Q: The target is a reverse transcriptase from Aphidinae, and the sequence may be only one domain of it.
Target sequence: MKRAPDAACLYCQHPEDTAEHTIFDCAYWDPLRLPVKMFVGNRNITTGDVQDLLCGPSDVPFSENDRIRAASKRATQSFYDMVDNILSCKEHDERIAETERKANAVAAAPTD
Starting nanobody, with both chains numbered sequentially: EVQLVESGGGLVQAGGSLRLSCVASGIDIGDEVLAWYRQPPGNERDWVATILHDRTFYADSVKGRFTVSRDNAKNTLYLQMNSLEPEDTATYYCWDYYNDIWGQGTLVTVSS
All structures and binding outcomes discussed here are computed, not measured. The first design carries L52V + F57Y, both in the binder's CDR2. How does it fare?

A: It ranks far worse than the starting nanobody, which remains the working design. In that nanobody, Leu52 lies against the target's Tyr28, while Phe57 is buried among the target's Leu32, Asn85 and Cys89. With both mutations, the model can no longer place the binder with confidence, so there are no new contacts to read. One likely reason is that valine reaches less far than leucine and tyrosine brings a polar hydroxyl into a mostly greasy spot, but the pair can't be separated.

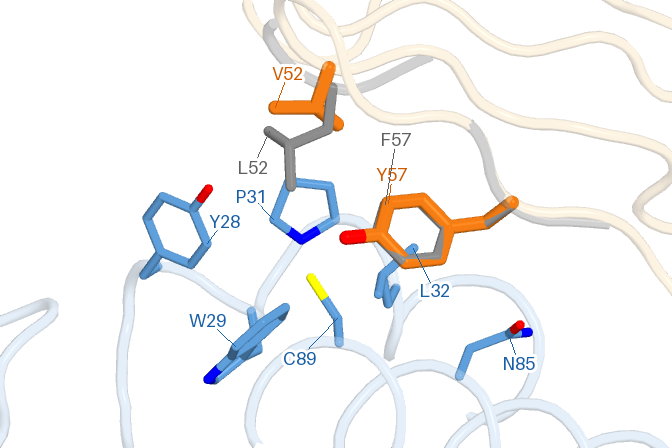
Close-up of L52V and F57Y laid onto the earlier design's pose, with the old side chains in gray, the new ones in orange and target residues including Tyr28, Leu32, Asn85 and Cys89 in blue. Only one of the repeated predictions is pictured each time, with dashes for its possible hydrogen bonds; the text follows the consensus of the predictions, so the two can differ.

Q: What about L52N + Y97L, which pairs a CDR2 mutation with one in CDR3?

A: This design is also far worse, and neither mutation is kept. Leu52 touches the target's Tyr28, and Tyr97 covers the target's Pro31 and Leu34. The variant has no reliable predicted placement. Asparagine is more polar than leucine, and leucine lacks tyrosine's aromatic ring, so either swap could weaken its contact. The result doesn't say which matters more.

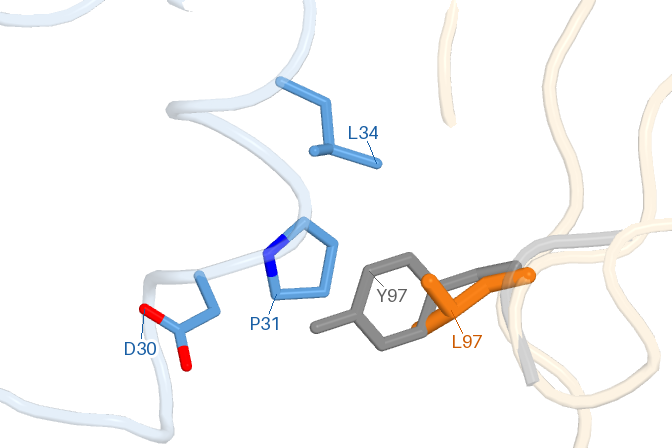
Close-up of Y97L laid onto the earlier design's pose, near the target's Asp30, Pro31 and Leu34.

Q: Now F57Y + Y97F, where one residue gains a hydroxyl and the other loses one?

A: Far worse again, so the starting nanobody stays in place. Phe57 had its contacts with the target's Leu32, Asn85 and Cys89, and Tyr97 had Pro31 and Leu34; the model can't settle on a pose that shows what replaces them. Both changes are small in size, which suggests that the placement of a single polar group may matter here. Whether that applies to position 57, position 97 or both stays open.

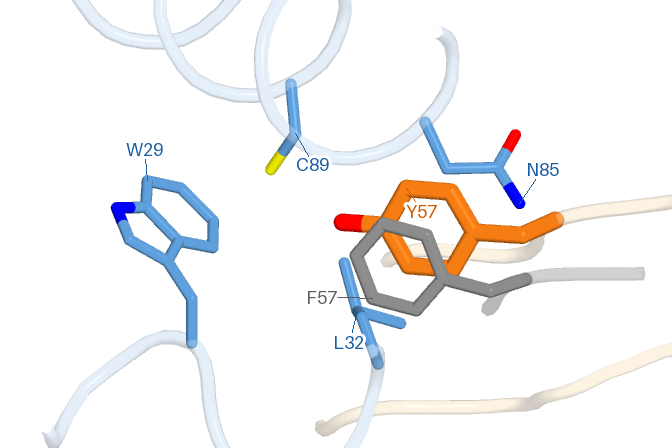
Close-up of F57Y, with the target's Trp29, Leu32, Asn85 and Cys89.

Q: And the triple design R55S + F57A + Y97M?

A: It falls far behind the working design and is dropped. Arg55, in CDR2, forms a salt bridge with the target's Asp93 and also rests on Cys89. Phe57 and Tyr97 make the contacts already described. No trustworthy pose comes out for the variant. Serine has no charge to pair with Asp93, and alanine is much smaller than phenylalanine, so a loss is plausible at both CDR2 positions, though the share of each mutation is unknown.

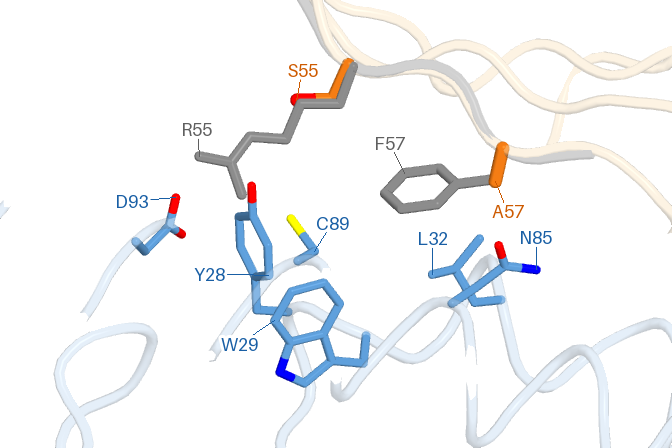
Close-up of R55S and F57A laid onto the earlier design's pose, with target residues including Leu32, Asn85, Cys89 and Asp93.

Q: Next is V33K + Y58L, with position 33 in CDR1 and position 58 in CDR2.

A: The prediction is far worse, and both mutations are discarded. Val33 sits against the target's Pro31, whereas Tyr58 has only a marginal contact with the target's Asn85. The variant's binding pose is too uncertain to compare. Lysine puts a positive charge where a small apolar side chain met a proline, which may be part of the trouble, but Y58L came along with it.

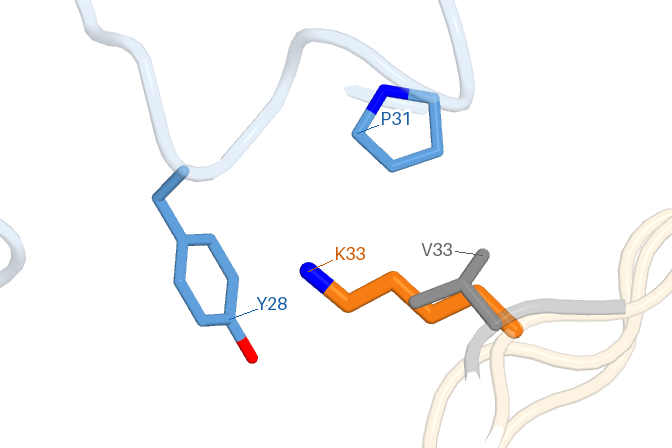
Close-up of V33K, near the target's Tyr28 and Pro31.

Q: What does L52Y do on its own?

A: It ranks better than the starting nanobody and becomes the new working design. Leu52 touched only the target's Tyr28. Tyr52 still covers Tyr28, reaches Pro31 as well, and its side chain hydrogen-bonds to the backbone of Tyr28. As the only mutation, it can take the credit: a larger aromatic side chain with a polar group probably suits this spot better than leucine.

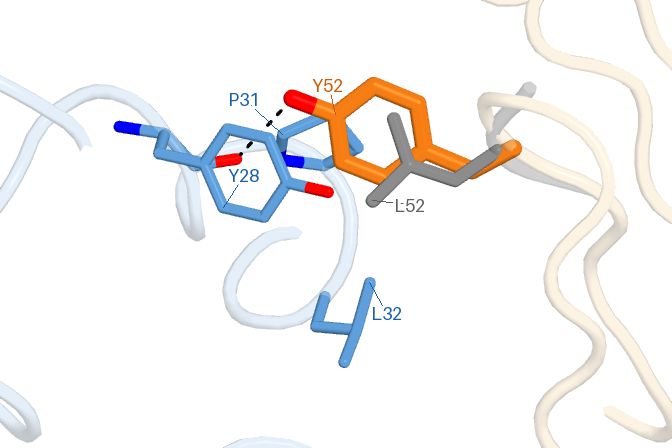
Close-up of L52Y, with the target's Tyr28, Pro31 and Leu32.

Q: With Tyr52 in place, how does Y52F + F57H + Y97F compare?

A: Far worse, so Tyr52, Phe57 and Tyr97 all stay. Phenylalanine has no hydroxyl and can't make the side-chain hydrogen bond that Tyr52 makes to the backbone of the target's Tyr28. Histidine is also more polar than the phenylalanine it replaces beside Leu32 and Cys89 of the target. These are plausible causes rather than proven ones, since three mutations arrive together and the model gives no dependable pose.

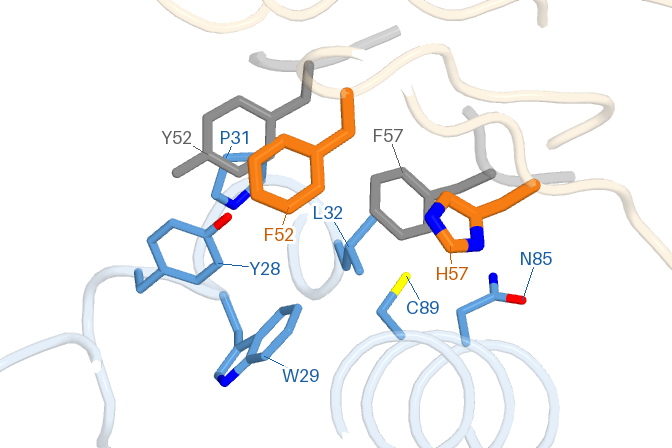
Close-up of Y52F and F57H, with target residues including Tyr28, Pro31, Leu32, Asn85 and Cys89.

Q: Then V33T + R55K + Y98N, spread over CDR1, CDR2 and CDR3?

A: This one ranks better, and all three mutations carry forward. Thr33 keeps Val33's contact with the target's Pro31. Lys55 keeps both the salt bridge to Asp93 and the contact with Cys89, and adds a hydrogen bond to the target's Tyr28. Position 98 has no lasting target contact before or after. Elsewhere, the binder's Glu44 now lies against the target's Arg74. Keeping a positive charge opposite Asp93 fits the result, but the gain belongs to the trio, not to any one member.

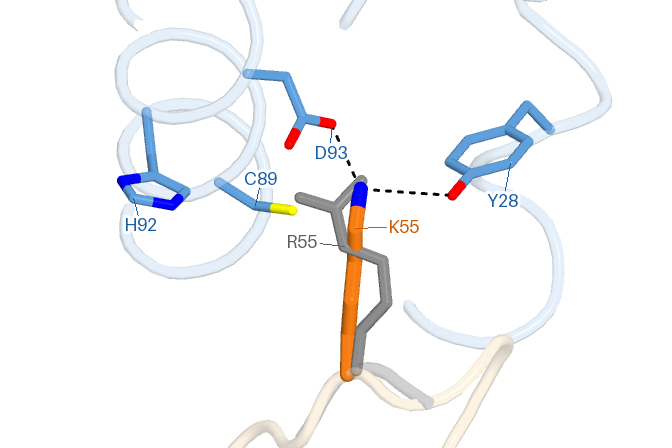
Close-up of R55K, with the target's Tyr28, Cys89, His92 and Asp93.

Q: H53N + F57R changes two more CDR2 positions. What happens?

A: The design ranks far worse and isn't adopted. In the working design, His53 touches the target's Tyr28, and Phe57 now meets Trp29 as well as Leu32, Asn85 and Cys89. The variant's pose can't be trusted, so its contacts are unknown. Arginine's charge is probably a poor replacement for an apolar ring in that pocket, though H53N may contribute too.

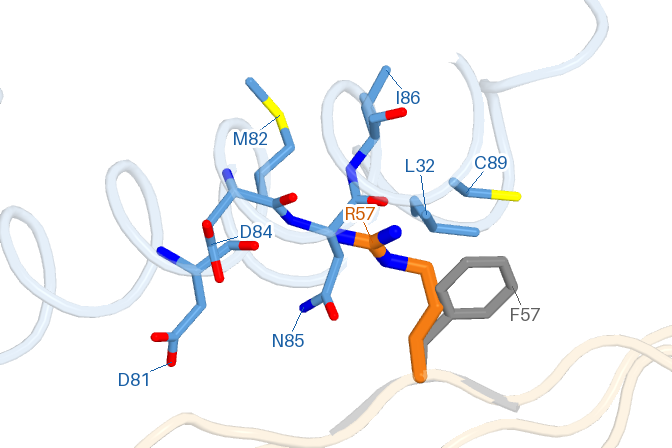
Close-up of F57R laid onto the earlier design's pose, with target residues including Leu32, Asp81, Asp84, Asn85 and Cys89.

Q: How about Y52P + F57Y + Y58G, all in CDR2?

A: Far worse, and the working design is unchanged. Tyr52 supplies the hydrogen bond to the backbone of the target's Tyr28, Phe57 fills its pocket, and Tyr58 now hydrogen-bonds to the target's Asn85 through its own backbone. Once more there is no clear pose for the variant. Proline can't replace tyrosine's hydroxyl or its aromatic ring, which may explain some of the drop, but the three effects are tangled together.

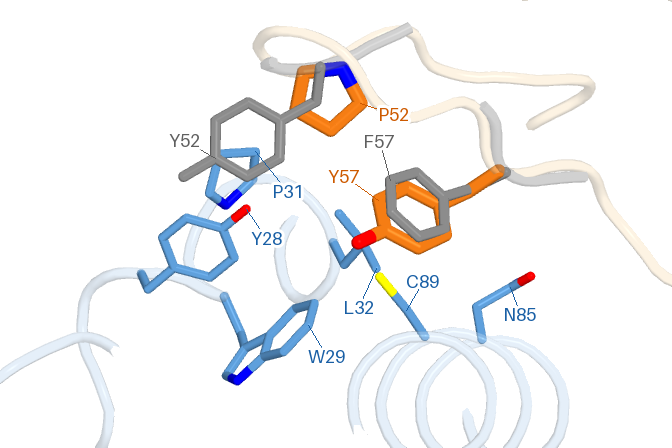
Close-up of Y52P and F57Y laid onto the earlier design's pose, with target residues including Tyr28, Pro31, Leu32, Asn85 and Cys89.

Q: H53I + F57I puts isoleucine at both positions. Does that hold up?

A: No, it ranks far worse and is set aside. Here the contacts can be read. Ile53 still touches the target's Tyr28, and Ile57 still touches Leu32 and Asn85, but position 57 loses Trp29 and Cys89. The binder's Lys55 picks up a contact with Trp29. Isoleucine is greasy but smaller than phenylalanine and has no ring, so it may fill the pocket less well; H53I could still play a part.

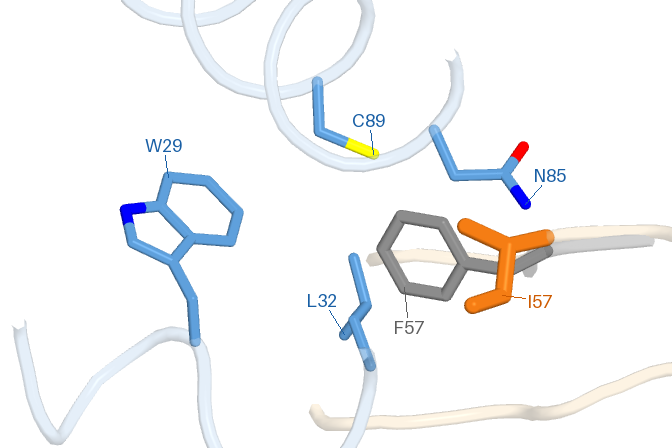
Close-up of F57I, with the target's Trp29, Leu32, Asn85 and Cys89.

Q: What if Y52R is made alone?

A: It ranks far worse, and Tyr52 stays. This is a clean test of the position. Tyr52 covers the target's Tyr28 and Pro31 and hydrogen-bonds to the backbone of Tyr28; with arginine, the model loses its confident placement. Arginine can form hydrogen bonds too, so the likelier problem is swapping an aromatic ring for a flexible, charged chain.

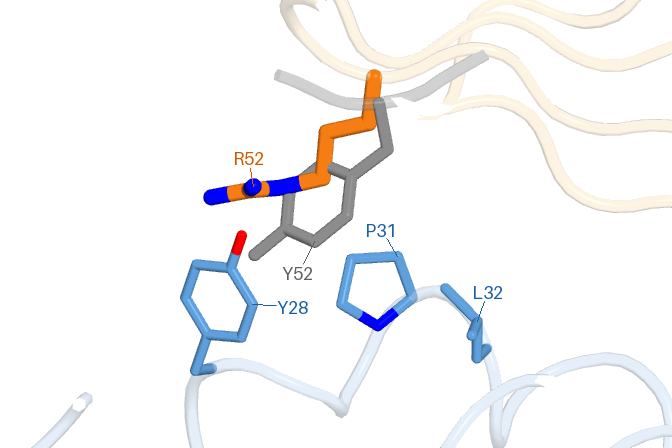
Close-up of Y52R laid onto the earlier design's pose, with the target's Tyr28, Pro31 and Leu32.

Q: F57Y + W95V + Y97P changes CDR2 once and CDR3 twice. The outcome?

A: Far worse, with nothing carried forward. Trp95 rests on the target's Leu34, Tyr97 on Pro31 and Leu34, and Phe57 in its usual pocket. No firm pose emerges for the variant. Valine and proline are both smaller than the aromatic residues they replace, so CDR3 probably covers less of the target, but F57Y clouds the reading.

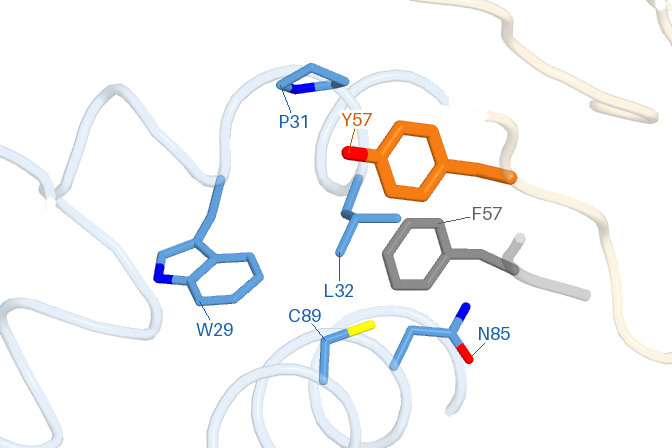
Close-up of F57Y, with target residues including Trp29, Leu32, Asn85 and Cys89.

Q: And H53G + W95Y?

A: This design ranks better, and both mutations join the working design. Oddly, the contacts don't explain why. Gly53 gives up His53's contact with the target's Tyr28, Lys55 loses its hydrogen bond to that same residue, and Tyr95 simply keeps Trp95's contact with Leu34. What can be said is that the histidine looks dispensable and that tyrosine serves at 95; which mutation brings the gain is unknown.

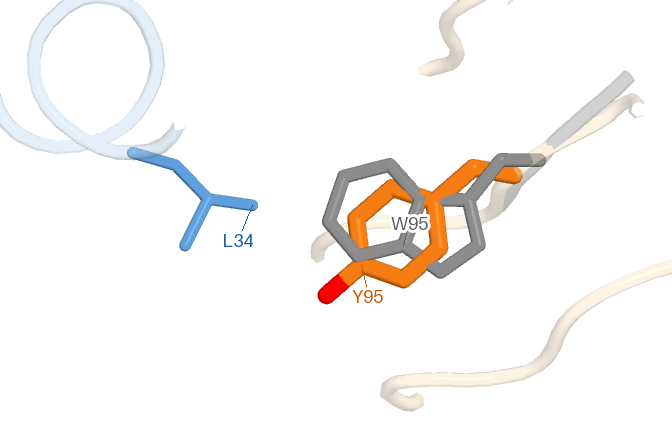
Close-up of W95Y, with the target's Leu34.

Q: Y58Q, alone in CDR2?

A: It comes out about level with the working design, which keeps Tyr58. The hydrogen bond to the target's Asn85 is there before and after. Since it comes from the binder's backbone, it doesn't depend directly on the side chain, which may be why the swap changes so little.

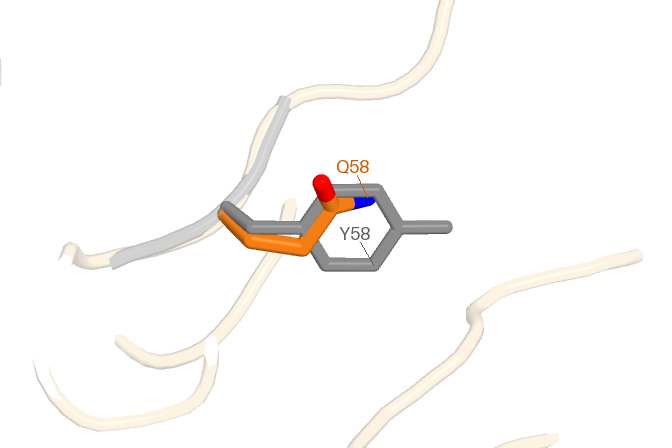
Close-up of Y58Q, with no target residue near enough to be drawn.

Q: What follows from Y52T + Y95R?

A: The design ranks far worse and is rejected. The binder also settles in a different pose, so contacts can't be matched one for one. Thr52 touches the target's Pro31 but no longer Tyr28, and Arg95 meets Pro35 instead of Leu34. Threonine is smaller than tyrosine, and arginine brings charge to a greasy contact; either could contribute.

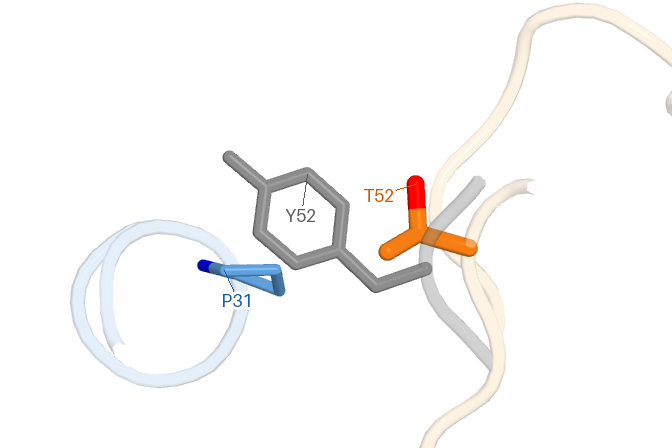
Close-up of Y52T, with the old binder laid onto the new pose, near the target's Pro31.

Q: K55R + Y95W restores the starting residues at both positions. Better or worse?

A: Worse, though not drastically, so Lys55 and Tyr95 remain. Arg55 keeps the salt bridge to the target's Asp93 and the contact with Cys89, and Trp95 still rests on Leu34. The listed contacts are the same, so they offer no explanation, and the two mutations can't be told apart.

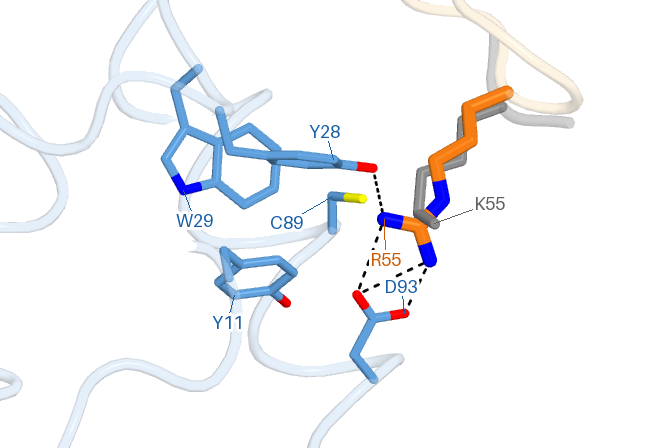
Close-up of K55R, with target residues including Tyr28, Trp29, Cys89 and Asp93.

Q: Y52L + Y95W + N98Y also brings back three starting residues. How does it rank?

A: Worse than the working design, which stands. Leu52 still touches the target's Tyr28 but loses the hydrogen bond to its backbone and the contact with Pro31, as expected without tyrosine's hydroxyl and ring. Trp95 stays on Leu34, and position 98 still has no lasting contact. Elsewhere, the binder's Thr50 gains Leu32, while Arg45 loses a backbone hydrogen bond to the target's Arg74. The loss at 52 is a reasonable suspect, but not an isolated one.

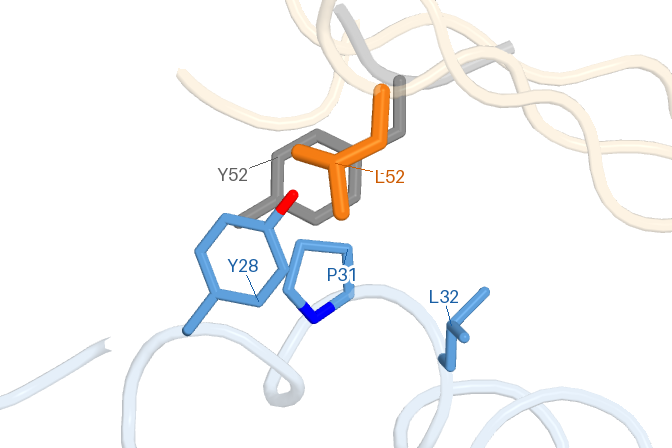
Close-up of Y52L, with the target's Tyr28, Pro31 and Leu32.

Q: And A59P, at the end of CDR2?

A: It makes no real difference to the ranking, so Ala59 stays. Pro59 makes a firmer contact with the target's Asp81 than Ala59 did. Against that, the binder's Asp60 now sits near both Asp81 and Asp84, where like charges should repel, and Glu44 and Arg45 lose their contacts with Arg74. Those gains and losses may roughly cancel.

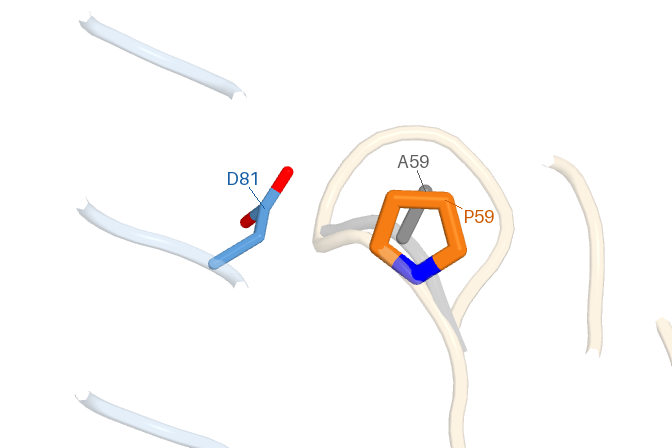
Close-up of A59P, with the target's Asp81.

Q: Which design is the best overall, then?

A: It is the starting nanobody with V33T + L52Y + H53G + R55K + W95Y + Y98N, predicted to rank far better than the start.
Best design: EVQLVESGGGLVQAGGSLRLSCVASGIDIGDETLAWYRQPPGNERDWVATIYGDKTFYADSVKGRFTVSRDNAKNTLYLQMNSLEPEDTATYYCYDYNNDIWGQGTLVTVSS

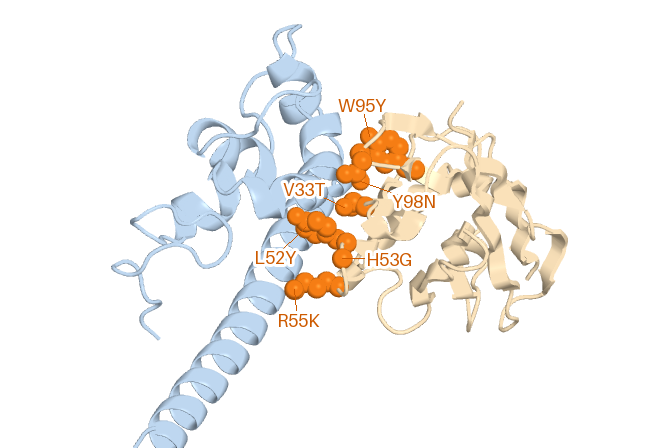
The whole final complex, with the target in pale blue, the binder in pale orange and the side chains that differ from the start as orange spheres.

Q: What does this target want from a binder?

A: The predictions favor an aromatic patch on the target's helical surface, framed by charge pairs. The clearest position is 52, where tyrosine beats leucine and arginine in single-mutation tests. It needs a ring to cover Tyr28 and Pro31 and a hydroxyl to bond with the backbone of Tyr28.

Position 57 favors phenylalanine, set among Leu32, Asn85 and Cys89. Tyrosine, histidine, arginine, alanine and isoleucine all appear in far worse designs, though always with other mutations. The same caution applies to Tyr97, which covers Pro31 and Leu34: every design that replaces it falls far behind. At 95, an aromatic residue over Leu34 looks right, with tyrosine in the best design, while valine and arginine appear only in far worse ones.

Position 55 wants a positive charge facing Asp93. Lysine and arginine both form that salt bridge, and lysine is in the best design. At 33, a small side chain such as threonine or valine fits against Pro31, while lysine is doubtful. Position 58 tolerates glutamine, probably because its backbone makes the key bond.

In the framework, Asp46 pairs with the target's Arg74 and Lys63 with Asp84, while Tyr37 and Trp47 cover Met38 and Pro35. None of these four was varied, so keeping them is the cautious choice. What to avoid is charge or lost bulk in the aromatic patch, and extra negative charge near Asp81, Asp84 and Asp93.